# Nanobody mutations against a bacterial ACT domain-containing protein

The target is a bacterial ACT domain-containing protein.

Target sequence: MIAHHLSIFAENKPGRLDHITEMLSEARINIRAIKISDLGEFGVIKTLVDDPDRAYQTLKEAHVSVSKKAIVAVIVDDTPGGLHTALKILTQQDINVEDSYGFVMNNQGILVIEVENVASVNELLKSSGLRLLSKEEIYAL

Starting nanobody, numbered sequentially rather than by an antibody scheme: QLQLVESGGGLVQAGGSMRLSCAASRNINIPAMGWHRQAPGKQRELVAKIFEGKPSYADSVKGRFTISRDNTKNTVYLQMNSLKVEDTAVYYCAAWTISSGRAYWGQGTQVTVSS

Computed backbone of the complex, before any changes:
């Protein structure tokens, strides 16, 4: 099944991130990773959480502009060249990456990528020898 | 990719009116749209934006310009009244999508206000 993270749209005003994270905390949602993109007048917050469906519903009910986005999570070796190897495969396969971010958890490098066709990308990356996290593993990080 | 197509620019006399429009190429979630402008020799500046149905304006155009949006067409409009020579600029449509992490821009339309 397809794993998701959240994309949250907000005006760039003081306290907006604090408010969003407060709502997620009150709903007992654990944030695994967060990326903030500044678009001048507005910003986009992307966040990997342990329960994206409940997080989505919580934010939607609070009238926050939020969307669920399909992702793939690639395990990147914690050695020199590990990230380069993964990125080279993505480039060689002409995979259209809408957005990405990386972090380290449990001594593993994890690269999260947004893609339009998750099923085909998953199959392609697995056949190329990359190690992927399952939906369950992503949410249990 | 999202494409934005502006129309409606041209030459107008000071004190006149003009309406710009900008249509998005896809019917996707675009929570905010707006207009920037760049006069010769100046930096690009925000003119107006509309988010959640609420417009906001730069001080220089407040009371003279009106932004509106037709969500069924993903089209934003800028009604420009009481035009001044200093309003002469290239006007750019902007759209901010929830997913992309970037703003999208039109190619721009020239507005020239003559005295």
């Amino acid at each position: 099944m397809i794993a998701h993270h959240l994309s949250i749209f907000a005006e760039n005003k003081p306290g907006r991130l604090d408010h969003i994270t407060e709502m997620l905390s009150e709903a007992r949602i654990n944030i695994r990773a967060i990326k903030i993109s500044d678009l001048g007048e507005f910003g986009v917050i992307k966040t990997l959480v342990d329960d994206p469906d409940r997080a989505y519903q919580t934010l939607k009910e609070a009238h926050v502009s939020v969307s669920k986005k399909a992702i793939v999570a690639v395990i990147v070796d914690d050695t020199p060249g590990g990230l380069h190897t993964a990125l080279k495969i993505l480039t060689q396969q002409d995979i259209n990456v809408e957005d990405s971010y990386g972090f380290v958890m449990n001594n593993q490098g994890i690269l999260v990528i947004e893609v339009e066709n998750v099923a085909s990308v998953n199959e392609l990356l697995k056949s190329s020898g990359l190690r992927l996290l399952s939906k369950e593993e992503i949410y249990a990080l | 990719q999202l494409q934005l197509v502006e129309s409606g620019g041209g030459l107008v006399q000071a004190g006149g009116s003009m309406r710009l429009s900008c249509a998005a190429s896809r019917n996707i979630n675009i929570p905010a749209m707006g207009w920037h402008r760049q006069a010769p020799g100046k930096q690009r500046e925000l003119v107006a934006k509309i988010f959640e149905g609420k417009p906001s304006y730069a001080d220089s155009v407040k009371g003279r310009f009106t932004i509106s949006r037709d969500n069924t067409k993903n089209t934003v409009y800028l009604q420009m009244n009481s035009l001044k020579v200093e309003d002469t600029a290239v006007y750019y449509c902007a759209a901010w999508t929830i997913s992309s992490g970037r703003a999208y821009w039109g190619q721009g339309t020239q507005v020239t206000v003559s005295s």

All structures and outcomes here are computed predictions, untested by experiment.

## 1. Gly101→Ala

What does Gly101→Ala do in the binder's CDR3 loop? The predicted effect is neutral, so the starting design stays. Glycine only grazes the target's Ser37, Leu39 and Val44. Alanine rests its methyl group against Val44, apparently too small an addition to matter.

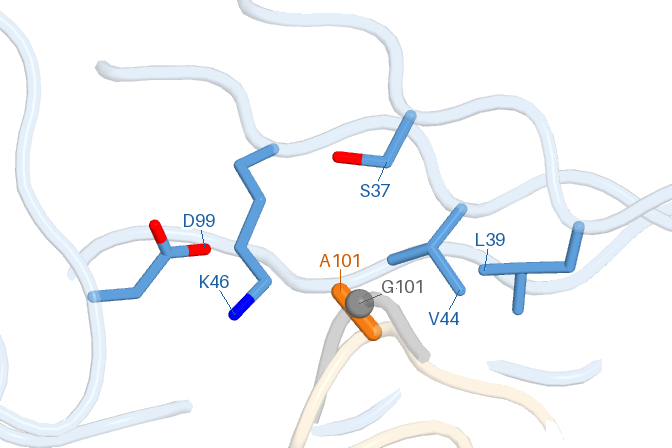
Gly101→Ala near target Leu39 and Val44, with the old residue gray, the new one orange and target residues blue. Here and below, any dashes link polar atoms that lie close in one sampled model; the text counts only contacts that most of the models share.

## 2. Ala103→Lys

How does Ala103→Lys, also in CDR3, fare? It brings a predicted gain and is carried forward. Alanine scarcely reaches target Leu39, whereas lysine lies against it and forms a salt bridge with target Glu41.

The binder's His36 and Trp96 also gain hydrogen bonds to Glu41, while its Lys49 gives up a salt bridge there and its Ile98 leaves target Ser67. Packing, charge or this rearrangement could each contribute.

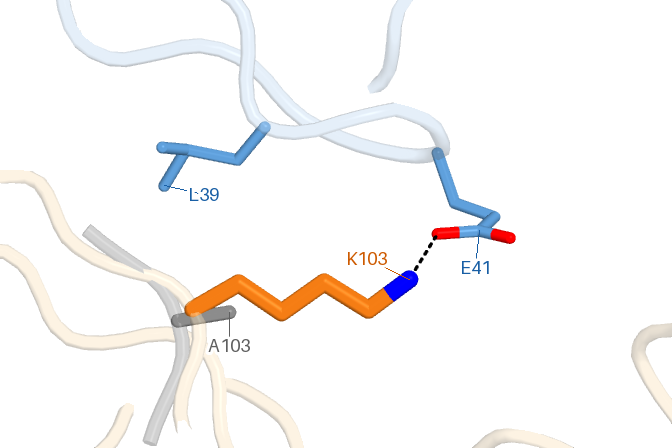
Ala103→Lys beside target Leu39 and Glu41.

## 3. Lys103→Glu

What if Lys103→Glu reverses the charge? The predicted effect is negative. Glutamate hardly meets target Leu39 and is probably repelled by target Glu41. The binder's Lys49 regains its bridge to Glu41, but His36 and Trp96 lose their hydrogen bonds to it.

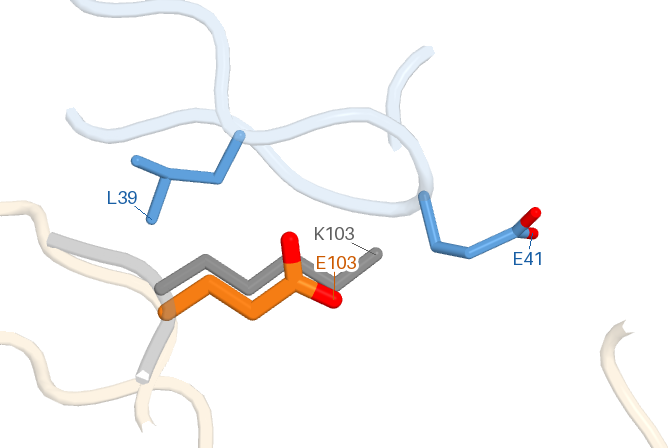
Lys103→Glu with target Leu39 and Glu41.

## 4. Lys103→Ile

And if Lys103→Ile removes the charge? The prediction is about level, and lysine stays. Contacts around target Glu41 revert as they do with glutamate, yet isoleucine keeps the packing against target Leu39. This suggests that a hydrophobic contact can serve without a salt bridge from this position.

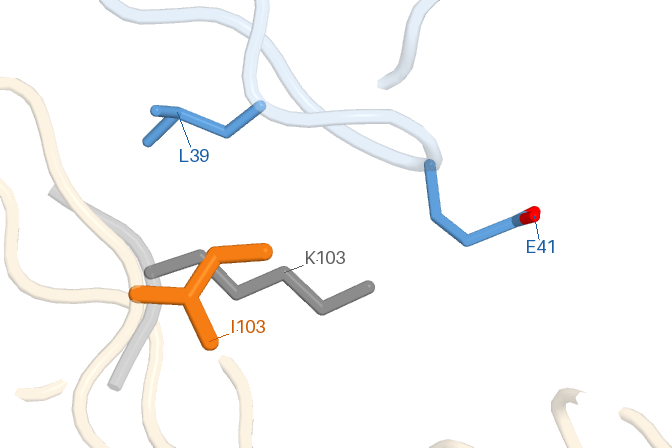
Lys103→Ile next to target Leu39 and Glu41.

## 5. Lys103→Pro

Where does Lys103→Pro fall? It is a predicted loss. Proline makes no lasting target contact, the binder's His36 and Trp96 lose their hydrogen bonds to target Glu41, and its Ile98 parts from target Ile8. Nonpolar character seems insufficient without reach, and the ring may also constrain the loop.

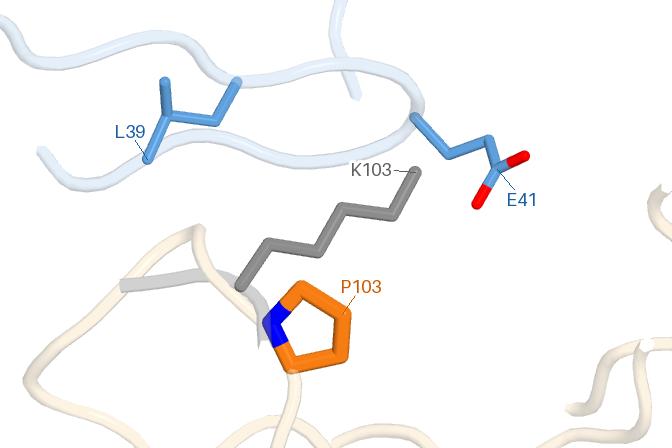
Lys103→Pro shown with target Leu39 and Glu41.

## 6. Glu52→Gln

What comes of Glu52→Gln in CDR2? With a predicted gain, this candidate becomes the best design so far. Glutamate only brushes target His63 and Ser65, while glutamine hydrogen-bonds to the His63 backbone. The likely reason is that an amide can donate a hydrogen bond, which a charged carboxylate cannot.

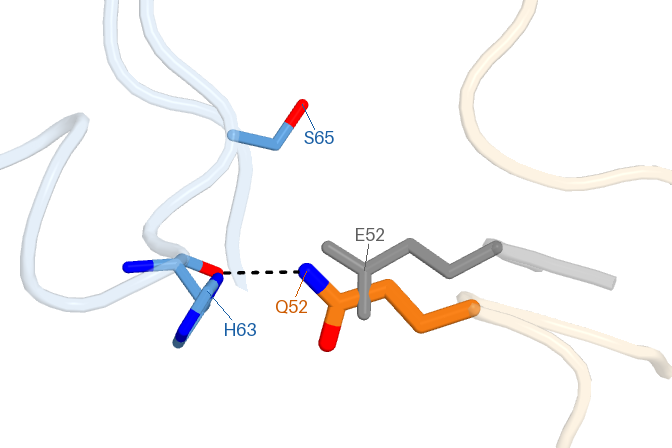
Glu52→Gln near target His63 and Ser65.

## 7. Gly101→Phe

How does CDR3 respond to Gly101→Phe? The predicted loss is large. Where glycine barely meets the target, the ring presses on its Val44, Lys46 and Asp99. Meanwhile, binder Ile98 loses its backbone hydrogen bond to target Ser7 and its packing against Ile8 and Val66. The added bulk probably levers the loop out of place.

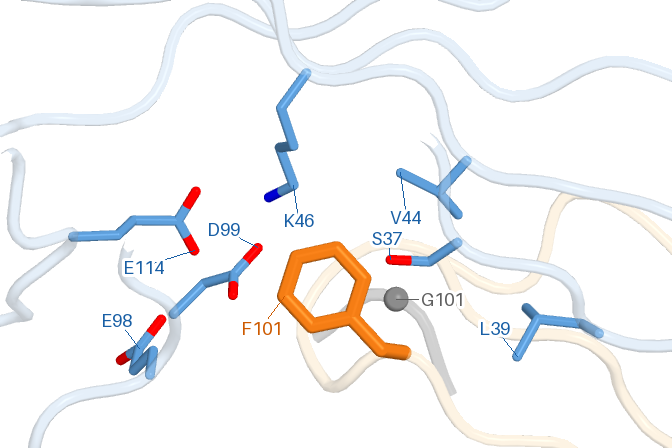
Gly101→Phe among target residues including Val44, Lys46 and Asp99.

## 8. Pro31→Val

Does Pro31→Val in CDR1 make a difference? Yes, its predicted effect is negative. Both residues sit against target Phe9, so the contacts offer no explanation. Proline's rigidity may help hold the loop in shape.

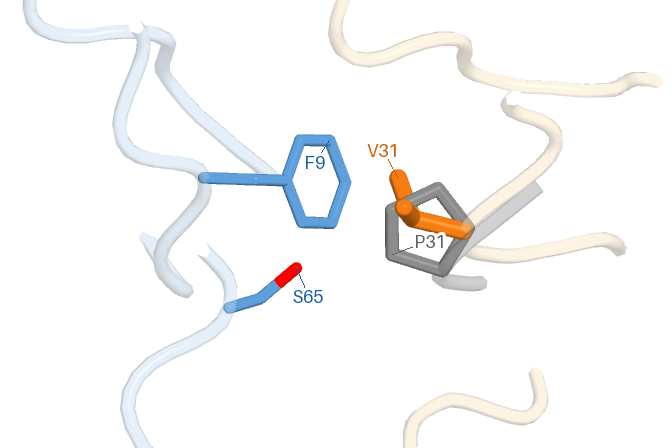
Pro31→Val beside target Phe9 and Ser65.

## 9. Phe51→Gly

What follows from Phe51→Gly in CDR2? A large predicted loss results. Phenylalanine nestles against target Phe9, Glu11, Phe42 and Ser65, and with glycine the binder can no longer be placed reliably. The ring appears to be an anchor, although glycine's flexibility could add to the damage.

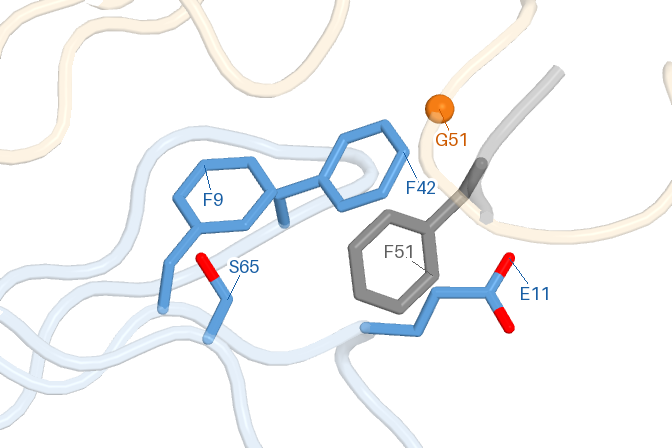
The Phe51→Gly site with target Phe9, Glu11, Phe42 and Ser65.

## 10. Ile98→Leu

What happens when Ile98→Leu moves a side-chain branch in CDR3? The candidate shows a predicted loss. Leucine retains the backbone hydrogen bond to target Ser7 and the packing against Ser7, Ile8, Phe9 and Val66, and even adds Ser67. These contacts leave the loss unexplained.

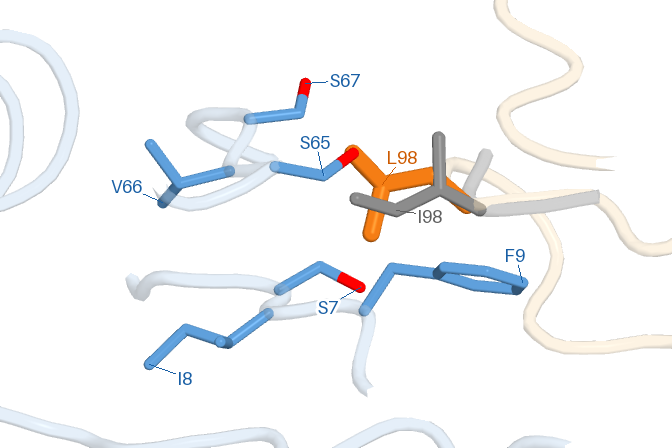
Ile98→Leu alongside target Ser7, Ile8, Phe9, Val66 and Ser67.

## 11. Phe51→Tyr

Does the hydroxyl added by Phe51→Tyr matter? The prediction hardly moves, so phenylalanine stays. Tyrosine preserves the packing against target Phe9, Glu11 and Phe42, and both it and binder Gln52 hydrogen-bond to target Ser65. The ring seems to do the work, with the new bonds perhaps only repaying the cost of displacing water.

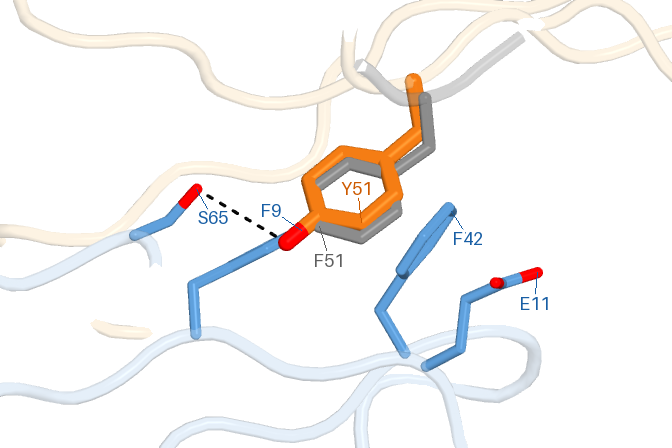
Phe51→Tyr amid target Phe9, Glu11, Phe42 and Ser65.

## 12. Ser56→Asp + Gly101→Ala

What about Ser56→Asp + Gly101→Ala, changing CDR2 and CDR3 together? The predicted effect is positive, and both mutations are carried forward. Ser56 has no stable target contact, while aspartate sits near the like charge of target Glu11. Ala101 settles against target Val44, and binder Ile98 loses its backbone hydrogen bond to target Ser7.

These mixed changes do not readily explain a gain. Alanine alone is neutral in the starting design and aspartate is not tried alone, so neither can take the credit.

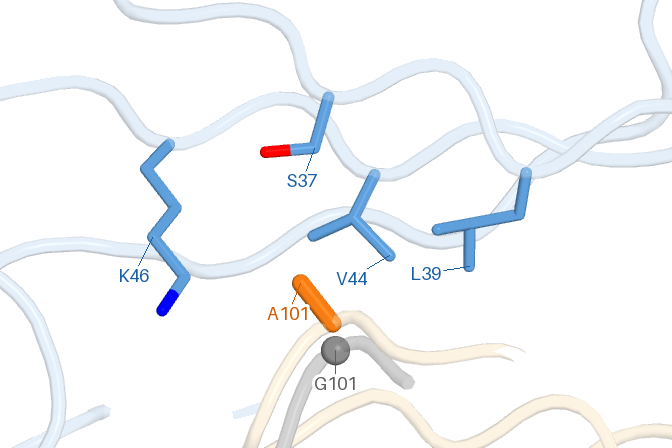
Gly101→Ala with target Ser37, Leu39, Val44 and Lys46.

## 13. Pro31→Asp

How does Pro31→Asp compare with the best design so far? Its predicted effect is strongly negative. Aspartate still touches target Phe9 and adds a hydrogen bond to target Ser65, but binder Trp96 loses its hydrogen bond to target Glu41. Placing a charge against an aromatic ring may compound the cost of giving up proline.

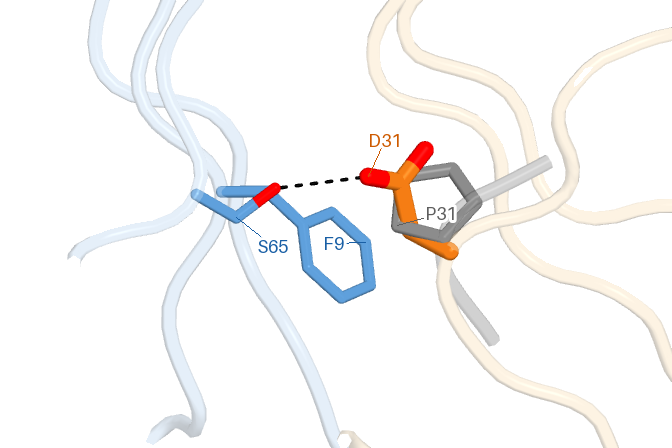
Pro31→Asp near target Phe9 and Ser65.

## 14. Ala101→Leu

Which way does Ala101→Leu move the prediction? It gives a predicted loss. Leucine keeps alanine's contact with target Val44 and reaches target Asp99, but binder Ile98 comes away from target Ile8 and Val66. As with phenylalanine, a larger side chain seems to disturb the neighboring part of CDR3.

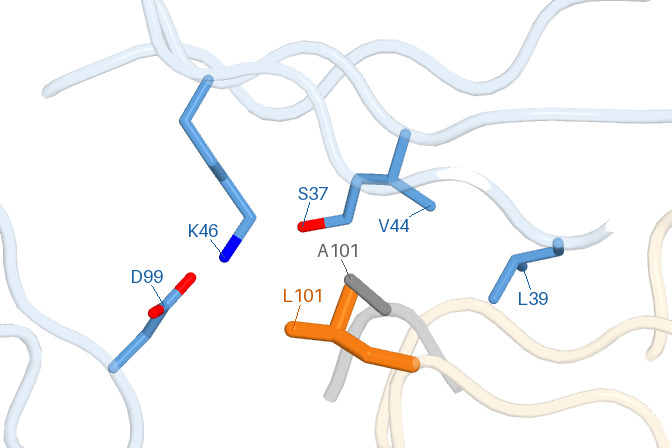
Ala101→Leu near target Val44, Lys46 and Asp99.

## 15. Ile98→Asn

What does the polar substitution Ile98→Asn bring? There is little predicted change, and isoleucine stays. Asparagine gives up packing against target Ile8 and Val66 but still touches Ser7 and Phe9. It hydrogen-bonds to the backbone and side chain of Ser7 and to Ser67, which plausibly compensates.

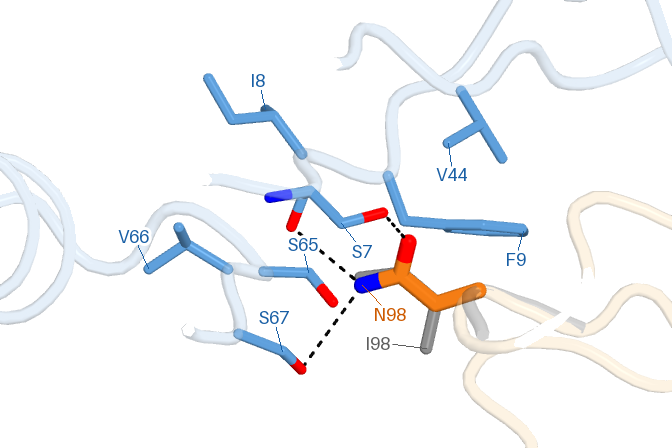
Ile98→Asn alongside target Ser7, Phe9, Val66 and Ser67.

## What the predictions favor

The best design overall carries Glu52→Gln + Ser56→Asp + Gly101→Ala + Ala103→Lys. It shows a large predicted gain over the start, with a confidently modelled interface.

Final sequence: QLQLVESGGGLVQAGGSMRLSCAASRNINIPAMGWHRQAPGKQRELVAKIFQGKPDYADSVKGRFTISRDNTKNTVYLQMNSLKVEDTAVYYCAAWTISSARKYWGQGTQVTVSS

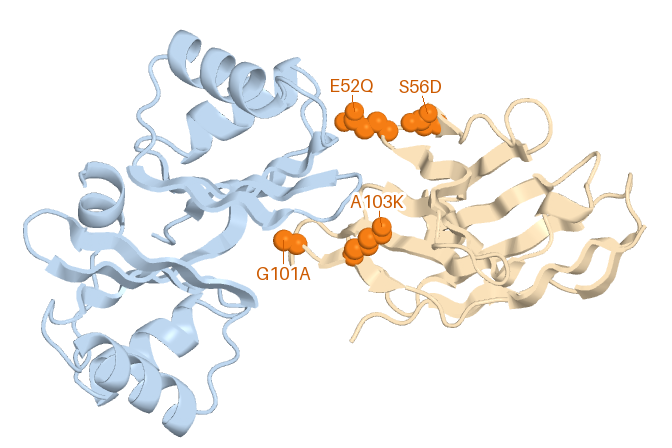
The final complex, with the target pale blue, the binder pale orange and side chains that differ from the start as orange spheres.

The predictions favor a binder that covers the target's strand residues Phe9 and Phe42 with nonpolar side chains. That means an aromatic ring at binder position 51, and proline rather than valine or aspartate at 31. The binder's Ala32 and Trp96 share this patch, and its Lys49 pairs with target Glu11, though these are never varied.

Around this core, binder position 52 does better with an amide that reaches the target's His63 backbone. Position 103 suits lysine or isoleucine, both able to reach target Leu39, although in the final model lysine retains only its Glu41 salt bridge. Position 98 accepts isoleucine's packing or asparagine's hydrogen bonds. Position 101 is best kept small, with alanine favored in combination with Asp56.

The predictions disfavor removing the ring at 51, adding bulk at 101, placing glutamate or proline at 103, and using leucine at 98. An added contact is no guarantee of a predicted gain, especially when it costs contacts elsewhere.